Recognition of a LysR family protein by a designed antibody Fv

The target was a regulatory helix-turn-helix LysR family protein from Microbacterium: MVDLGVLKTFIAVIDTGSVVAAARERGYSPAAVSRQMAWLQRRLDVRFFEPAGRSIRPTTDALEFALRARELVDEVDRFERYSRRFSAARDRA

The starting Fv, with heavy (HC) and light (LC) chains each numbered sequentially: VH: QVKLVESGGGVVQPGRSLRLSCEASGFTFSKYYMHWVRQAPGKGLEWVAVINKGGSQQYYADSVKGRFTISRDNSKNTVFMQMDSLRAEDTAVYYCHRQPLGSKYYEDYWGQGTLVTVSS VL: DIQMTQSPSTLSASVGDRVTITCRASQSIYEYLAWYQQKAGKAPKLLIYKASNLQSGVPSRFSGSGSETDFTLTISSLQPDDVATYYCQQTVSLMGTFGQGTKVEIK

Folding the sequences together gives this model.
Amino acid sequence: MVDLGVLKTFIAVIDTGSVVAAARERGYSPAAVSRQMAWLQRRLDVRFFEPAGRSIRPTTDALEFALRARELVDEVDRFERYSRRFSAARDRA
Amino acid sequence: QVKLVESGGGVVQPGRSLRLSCEASGFTFSKYYMHWVRQAPGKGLEWVAVINKGGSQQYYADSVKGRFTISRDNSKNTVFMQMDSLRAEDTAVYYCHRQPLGSKYYEDYWGQGTLVTVSS
Amino acid sequence: DIQMTQSPSTLSASVGDRVTITCRASQSIYEYLAWYQQKAGKAPKLLIYKASNLQSGVPSRFSGSGSETDFTLTISSLQPDDVATYYCQQTVSLMGTFGQGTKVEIK
């Protein structure tokens, strides 16, 4: 199963174009971000990044997957807000 | 209110260059991908280019690849398009477009367009 | 490269008529299809996103349907204000391609 945290890191790499910037945004080391990206690619058996000199370039598959991943993350965020209100409303009973 | 204002269009000869600008306001510019879309006179819409939030990744339609360069300056809330080696078929109104992303489907905004005419 | 084919290219109808515009994708785009309205001299305006979801402020006479490769925009009762050119765009990819457009006229 794909980890939500890994998807958020993936989106950060796509949006910034940089492992270092994504690491800063997510609160991880660059090495941890690289391991998450390697894990995701292995898990799905899909290549999301190509070498581009000393950096990386997202593939078209990565760009498409990121659009879907962003939708999912947004939906989970909405559900988490609902869940907190649900719990709080019942705790007072 | 979200606002996108294009500028830099004009009349140029084939083989020359132009630089388009699109100035954005009313939103956190650095959090959005930005697109250019063009429309030749009397013709349909054609997607041209996109740039990611940080400006480090750019993607182009095959028709302009190698000749056009999209860029952005997030400190100036501006996206640019450098158009080199212009051809007659590049004649079009060029729109700056903030296309919906993720679950924010209502966030679709266009500028007014700027006309580029390539003729001798 | 995903090609989007619209039909018809031009459509002439009377006020009150039901108008149907179709859009076909060269491969499955699931439900990731947007419809735009463009009036002469203006920028395009989003009408429908994800095939069937009406943008806020768009009249309820507009509707969208379809999935995978075949999509339809319907205007249930054509009004003079609906004279425009309509475009579909695949939004499955960040590099979303447009259909060639359908011009709607009142006869």

All structures and binding outcomes were computed, and none was measured experimentally.

(1) Carrying HC S56P and HC G102R, the predicted complex appeared far less stable than the starting one, which remained the working design. HC Ser56 had hydrogen-bonded to the backbone of target Thr16, and HC Gly102 had grazed target Arg70, Glu71 and Asp74. The candidate could not be placed reliably on the target, so its contacts offered no explanation.

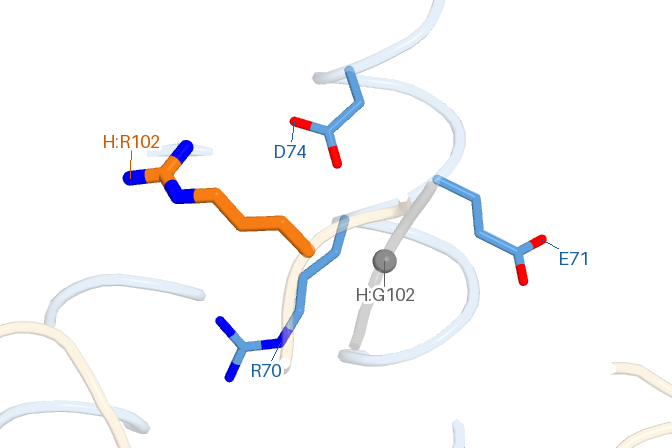
HC G102R beside target Arg70, Glu71 and Asp74, with the old residue gray, the new one orange and target residues blue. Each close-up shows one of several predicted models, with close polar atoms joined by dashes; the text goes by what most predictions agree on, which may be fewer bonds.

(2) Under HC S56N and LC V92L, the interface was predicted to become stronger. HC Asn56 kept the bond to the target Thr16 backbone, while LC Leu92, like valine, lay against target Glu64 and bonded to Arg68 through its backbone. HC Tyr59 gained a bond to the target Pro58 backbone and HC Tyr105 settled against target Glu71, although LC Tyr32 lost its bond to target Arg68. Either longer side chain may have adjusted the fit, and both entered the working design.

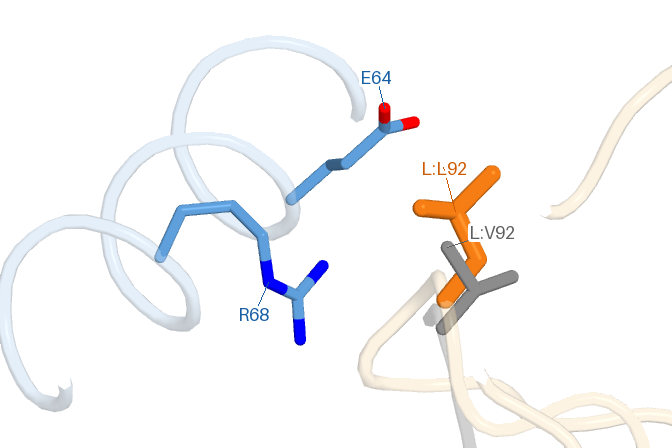
LC V92L with target Glu64 and Arg68.

(3) With LC S93A and LC L94R, the modelled complex seemed much more loosely bound, and the changes were dropped. LC Leu94 had covered target Leu63 and Leu67, whereas arginine reached only Leu63. LC Ala93 lost serine's faint contact with target Leu67, and HC Leu101 left target Arg70. A charged side chain probably suited this nonpolar helical patch poorly.

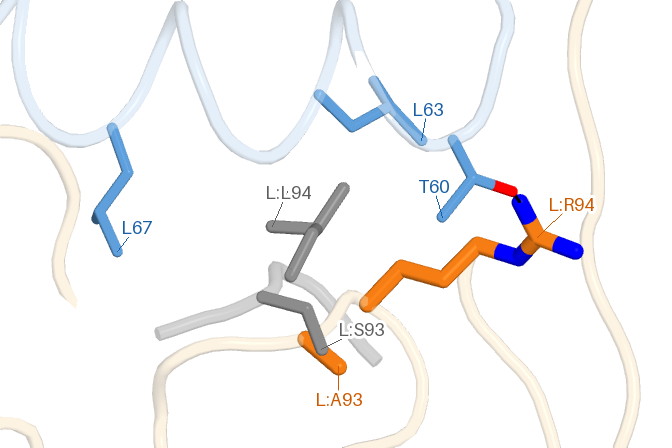
LC L94R and LC S93A near target Thr60, Leu63 and Leu67.

(4) The candidate carrying HC Y105R and LC T91Q appeared far less stable in prediction than the working design. HC Tyr105 had hydrogen-bonded to target Arg68 and Glu71 and rested on the latter. Arginine offered only a salt bridge to Glu71, perhaps at the cost of repelling Arg68. LC position 91 remained marginal to the interface, and LC Met95 lost its packing against target Thr60.

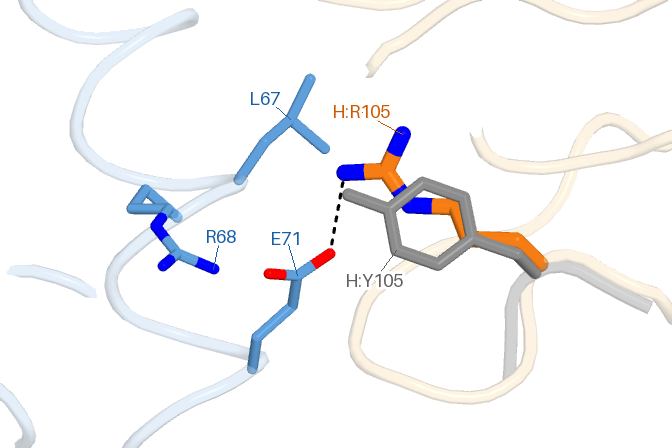
HC Y105R with target Leu67, Arg68 and Glu71.

(5) Under HC Y59T and HC G102W, the interface was expected to become much weaker. HC Tyr59 had lain against target Arg57 and Leu63 and bonded to the Pro58 backbone, but threonine scarcely reached this surface. HC Trp102 met target Glu71, yet HC Leu101 lost its packing against target Arg70, and HC Ser103 and Tyr105 each lost a hydrogen bond. The bulky indole may have displaced its loop.

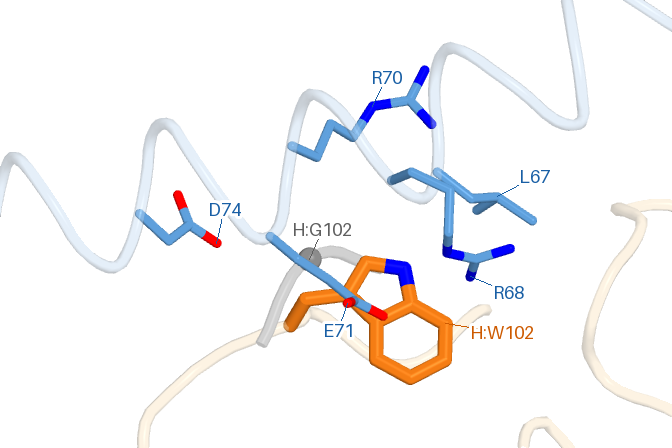
HC G102W among target Leu67, Arg68, Arg70, Glu71 and Asp74.

(6) With HC S103R and LC Y32K, the computed complex seemed far more loosely bound. HC Ser103 had hydrogen-bonded to target Asp74 and Arg78, and the ring of LC Tyr32 had rested against target Arg68. Both changes put positive charge where a target arginine had been close, so repulsion was plausible, but no dependable binding geometry emerged to confirm it.

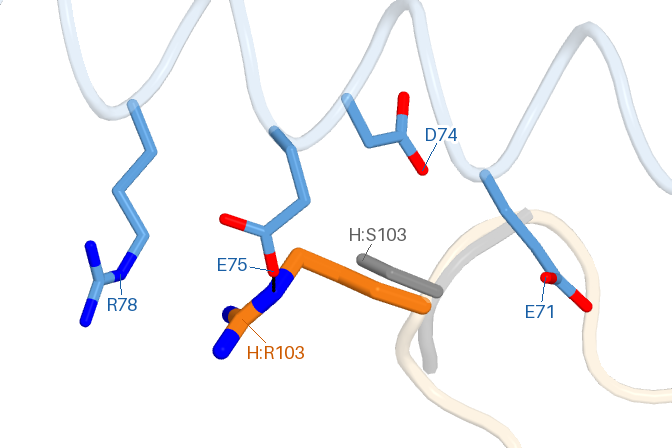
HC S103R near target Glu71, Asp74, Glu75 and Arg78.

(7) Carrying HC N56S and HC Q57I, the modelled complex appeared less stable than the working design. The restored serine still bonded to the target Thr16 backbone. HC Ile57 lay against target Gly17 and Pro58 but could not replace glutamine's bond to the Ile56 backbone, and LC Met95 came away from target Thr60. Nonpolar contact may have been a poor trade for a hydrogen bond to this strand.

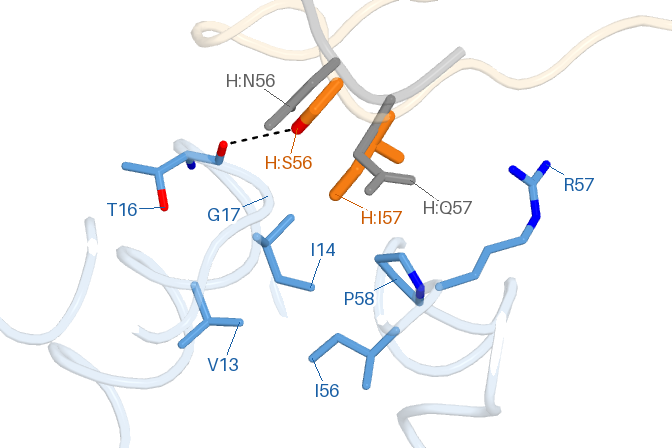
HC Q57I and HC N56S with target Val13, Ile14, Thr16, Gly17 and Ile56 to Pro58.

(8) Under HC N52S and HC K53R, a weaker interface was predicted. HC Arg53 reproduced lysine's salt bridge to target Asp15 and its proximity to the like-charged Arg70. The shorter HC Ser52 lost asparagine's bond to the target Asp15 backbone, which seemed the likelier cost. HC Gln57 also lost its bond to target Ile56, and LC Leu94 its packing against target Leu67.

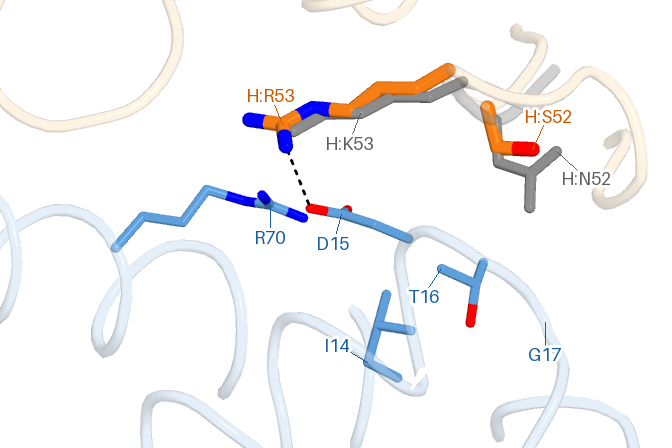
HC K53R and HC N52S beside target Ile14 to Gly17 and Arg70.

(9) With LC L94F and LC M95A, the predicted complex seemed more loosely bound. LC Phe94 covered target Leu63 and Leu67 as leucine had, but LC Ala95 gave up methionine's contact with target Thr60. New packing between LC Leu92 and target Arg68 apparently did not compensate.

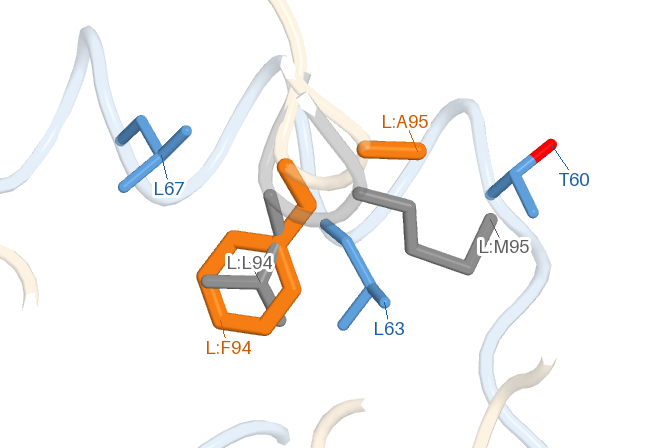
LC L94F and LC M95A with target Thr60, Leu63 and Leu67.

(10) The candidate carrying HC Q57M and HC Y105R gave a modelled complex that appeared less stable than the working design. Methionine, like isoleucine, touched target Gly17 and Pro58 without bonding to Ile56. This time HC Arg105 found no lasting partner. LC Lys50 lost its salt bridge to target Glu71 and LC Met95 left target Thr60, though LC Tyr32 regained its bond to target Arg68.

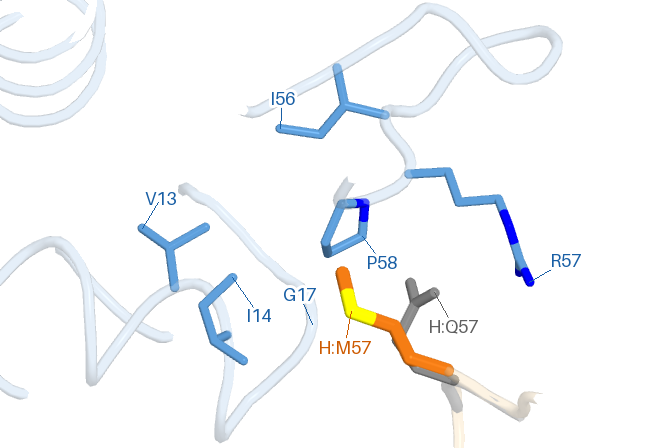
HC Q57M near target Val13, Ile14, Gly17 and Ile56 to Pro58.

(11) Under HC N56S and HC Y105S, the interface was computed to become weaker. HC Ser56 now only brushed target Thr16 and Gly17, and HC Ser105 was presumably too short to reach target Arg68 and Glu71 as tyrosine had. Nearby, HC Ser103 lost its side-chain bond and packing with target Asp74.

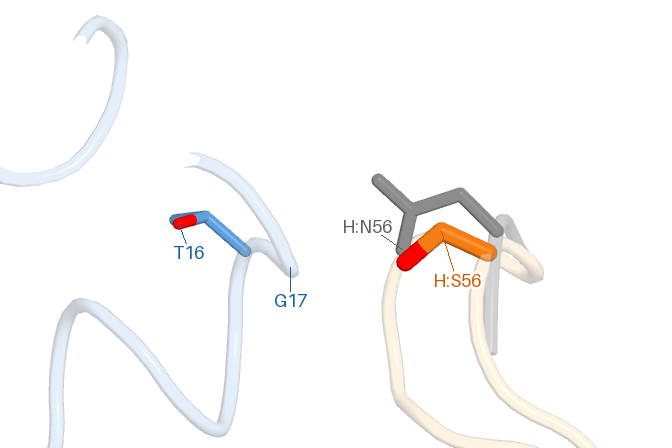
HC N56S beside target Thr16 and Gly17.

(12) With HC Y59Q and HC Y105T, the complex seemed more loosely bound in prediction. HC Gln59 retained target Leu63 but not tyrosine's contacts with Arg57 and Pro58, while HC Thr105 made no persistent contact. The backbone bond from HC Gln58 to target Arg57 also disappeared, as did the packing of LC Met95. Both rings had probably supplied useful reach and breadth.

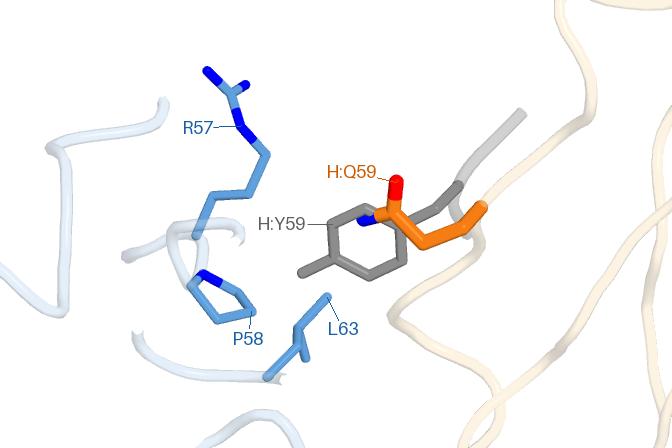
HC Y59Q with target Arg57, Pro58 and Leu63.

(13) Carrying HC G54A and HC P100G, the predicted complex appeared more stable than the working design. Where glycine had hardly met target Asp15, HC Ala54 formed a backbone-to-backbone hydrogen bond with it and rested on Thr16. HC position 100 made no lasting contact before or after, but removing proline may have let its loop settle: HC Leu101 gained packing against target Leu67, and LC Tyr32 against target Glu71. Both changes were carried forward, their separate contributions unknown.

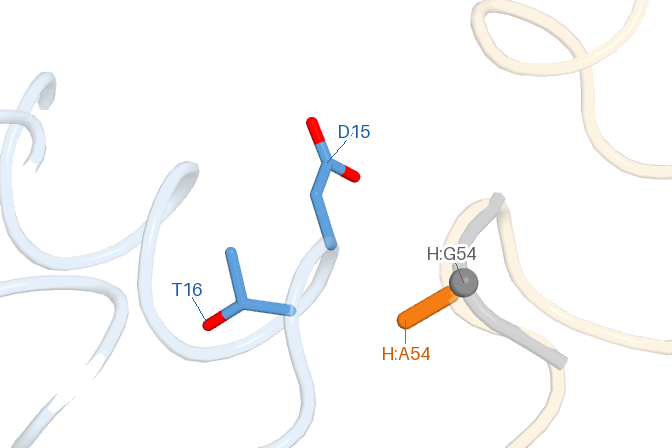
HC G54A beside target Asp15 and Thr16.

(14) Under HC Y59F and HC L101E, the interface was expected to become weaker than in the new working design. HC Phe59 covered target Arg57, Pro58 and Leu63 but had no hydroxyl for the Pro58 backbone. HC Glu101 exchanged leucine's packing against target Leu67 and Arg70 for a salt bridge with Arg70. That bridge may have competed with HC Tyr33, which lost its bond to the same arginine. LC Tyr32 also disengaged from target Glu71.

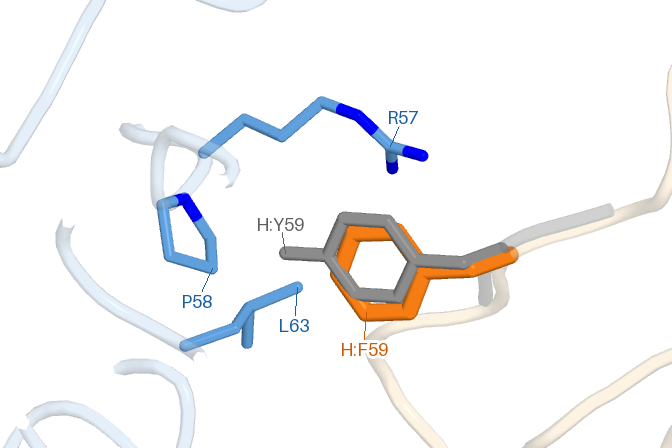
HC Y59F with target Arg57, Pro58 and Leu63.

(15) With HC Q57V and LC M95Y, the modelled complex seemed more loosely bound. HC Val57 kept contact with target Pro58 but lacked the bond to Ile56. LC Tyr95 only skimmed target Thr60 and Leu63, perhaps because a rigid ring could not follow the path of flexible methionine. HC Leu101 also lost its packing against target Leu67.

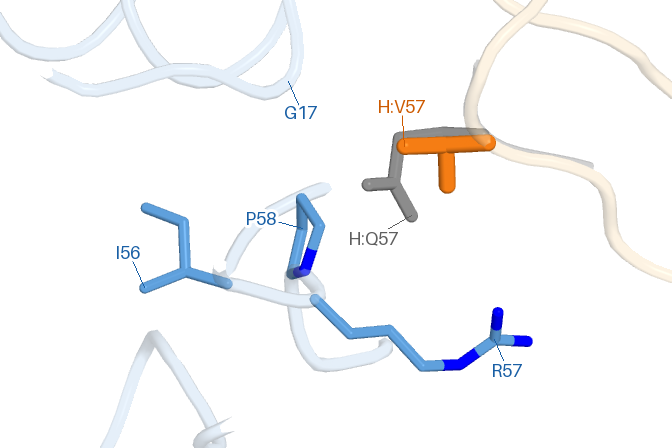
HC Q57V near target Gly17, Ile56, Arg57 and Pro58.

(16) Carrying HC K53R and HC G102S, the computed complex appeared less stable than the working design. Arginine again preserved the salt bridge to target Asp15. HC Ser102 pressed against target Arg70, which glycine had only grazed, but hydrogen bonds were lost from HC Tyr33, the HC Ser103 backbone and HC Tyr105 to target Arg70, Asp74 and Arg68, respectively. Even a small side chain may have crowded this loop.

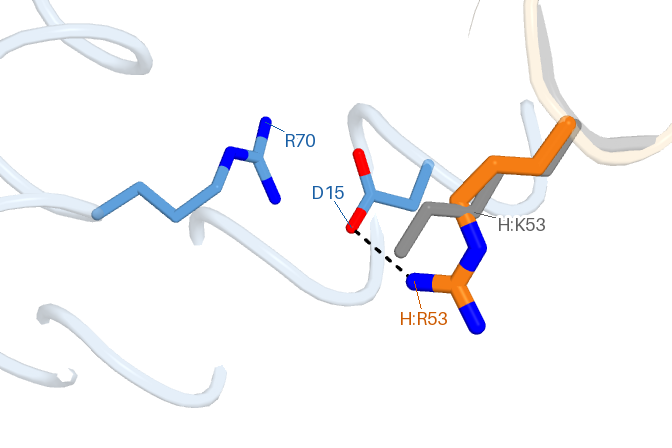
HC K53R with target Asp15 and Arg70.

The best design was candidate 13, which combined HC G54A, HC S56N, HC P100G and LC V92L. Its interface was modelled with confidence, and it was predicted to bind far better than the starting Fv.

Its sequence: VH: QVKLVESGGGVVQPGRSLRLSCEASGFTFSKYYMHWVRQAPGKGLEWVAVINKAGNQQYYADSVKGRFTISRDNSKNTVFMQMDSLRAEDTAVYYCHRQGLGSKYYEDYWGQGTLVTVSS VL: DIQMTQSPSTLSASVGDRVTITCRASQSIYEYLAWYQQKAGKAPKLLIYKASNLQSGVPSRFSGSGSETDFTLTISSLQPDDVATYYCQQTLSLMGTFGQGTKVEIK

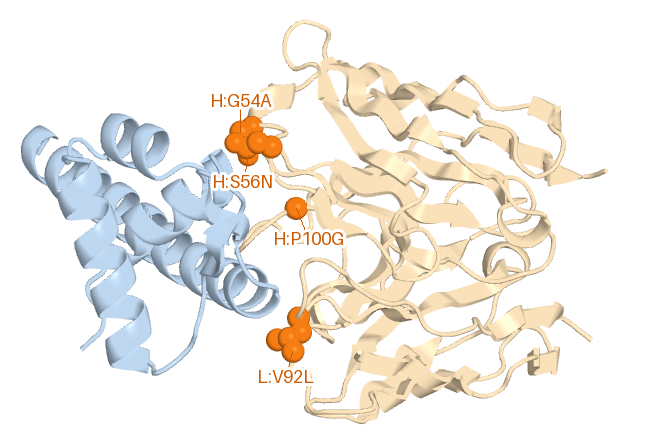
The final complex, with the target pale blue, the binder pale orange and side chains differing from the start as orange spheres.

Along the target's Ile14 to Thr16 segment and Ile56 to Pro58 strand, the predictions favored hydrogen bonds to the backbone, supplied by the amides of HC Asn52, Asn56 and Gln57, the main chain of HC Ala54 and the hydroxyl of HC Tyr59. HC Tyr33 and Lys53 complemented target Asp15. On the helical face from target Thr60 to Leu67, they favored aliphatic side chains: LC Leu92, Leu94 and Met95, with HC Leu101. The charged stretch from target Arg68 to Asp74 was best met by HC Tyr33, HC Tyr105, LC Tyr32, LC Lys50 and a small HC Ser103, with glycines at HC 100 and 102.

Because changes came in pairs, each positional preference remained an inference. Overall, the predictions argued against any side chain at HC 102, proline at HC 56, nonpolar residues at HC 57, charges replacing LC Leu94 or HC Leu101, added positive charge near the target's helical arginines, and giving up HC Tyr59, HC Tyr105 or LC Met95.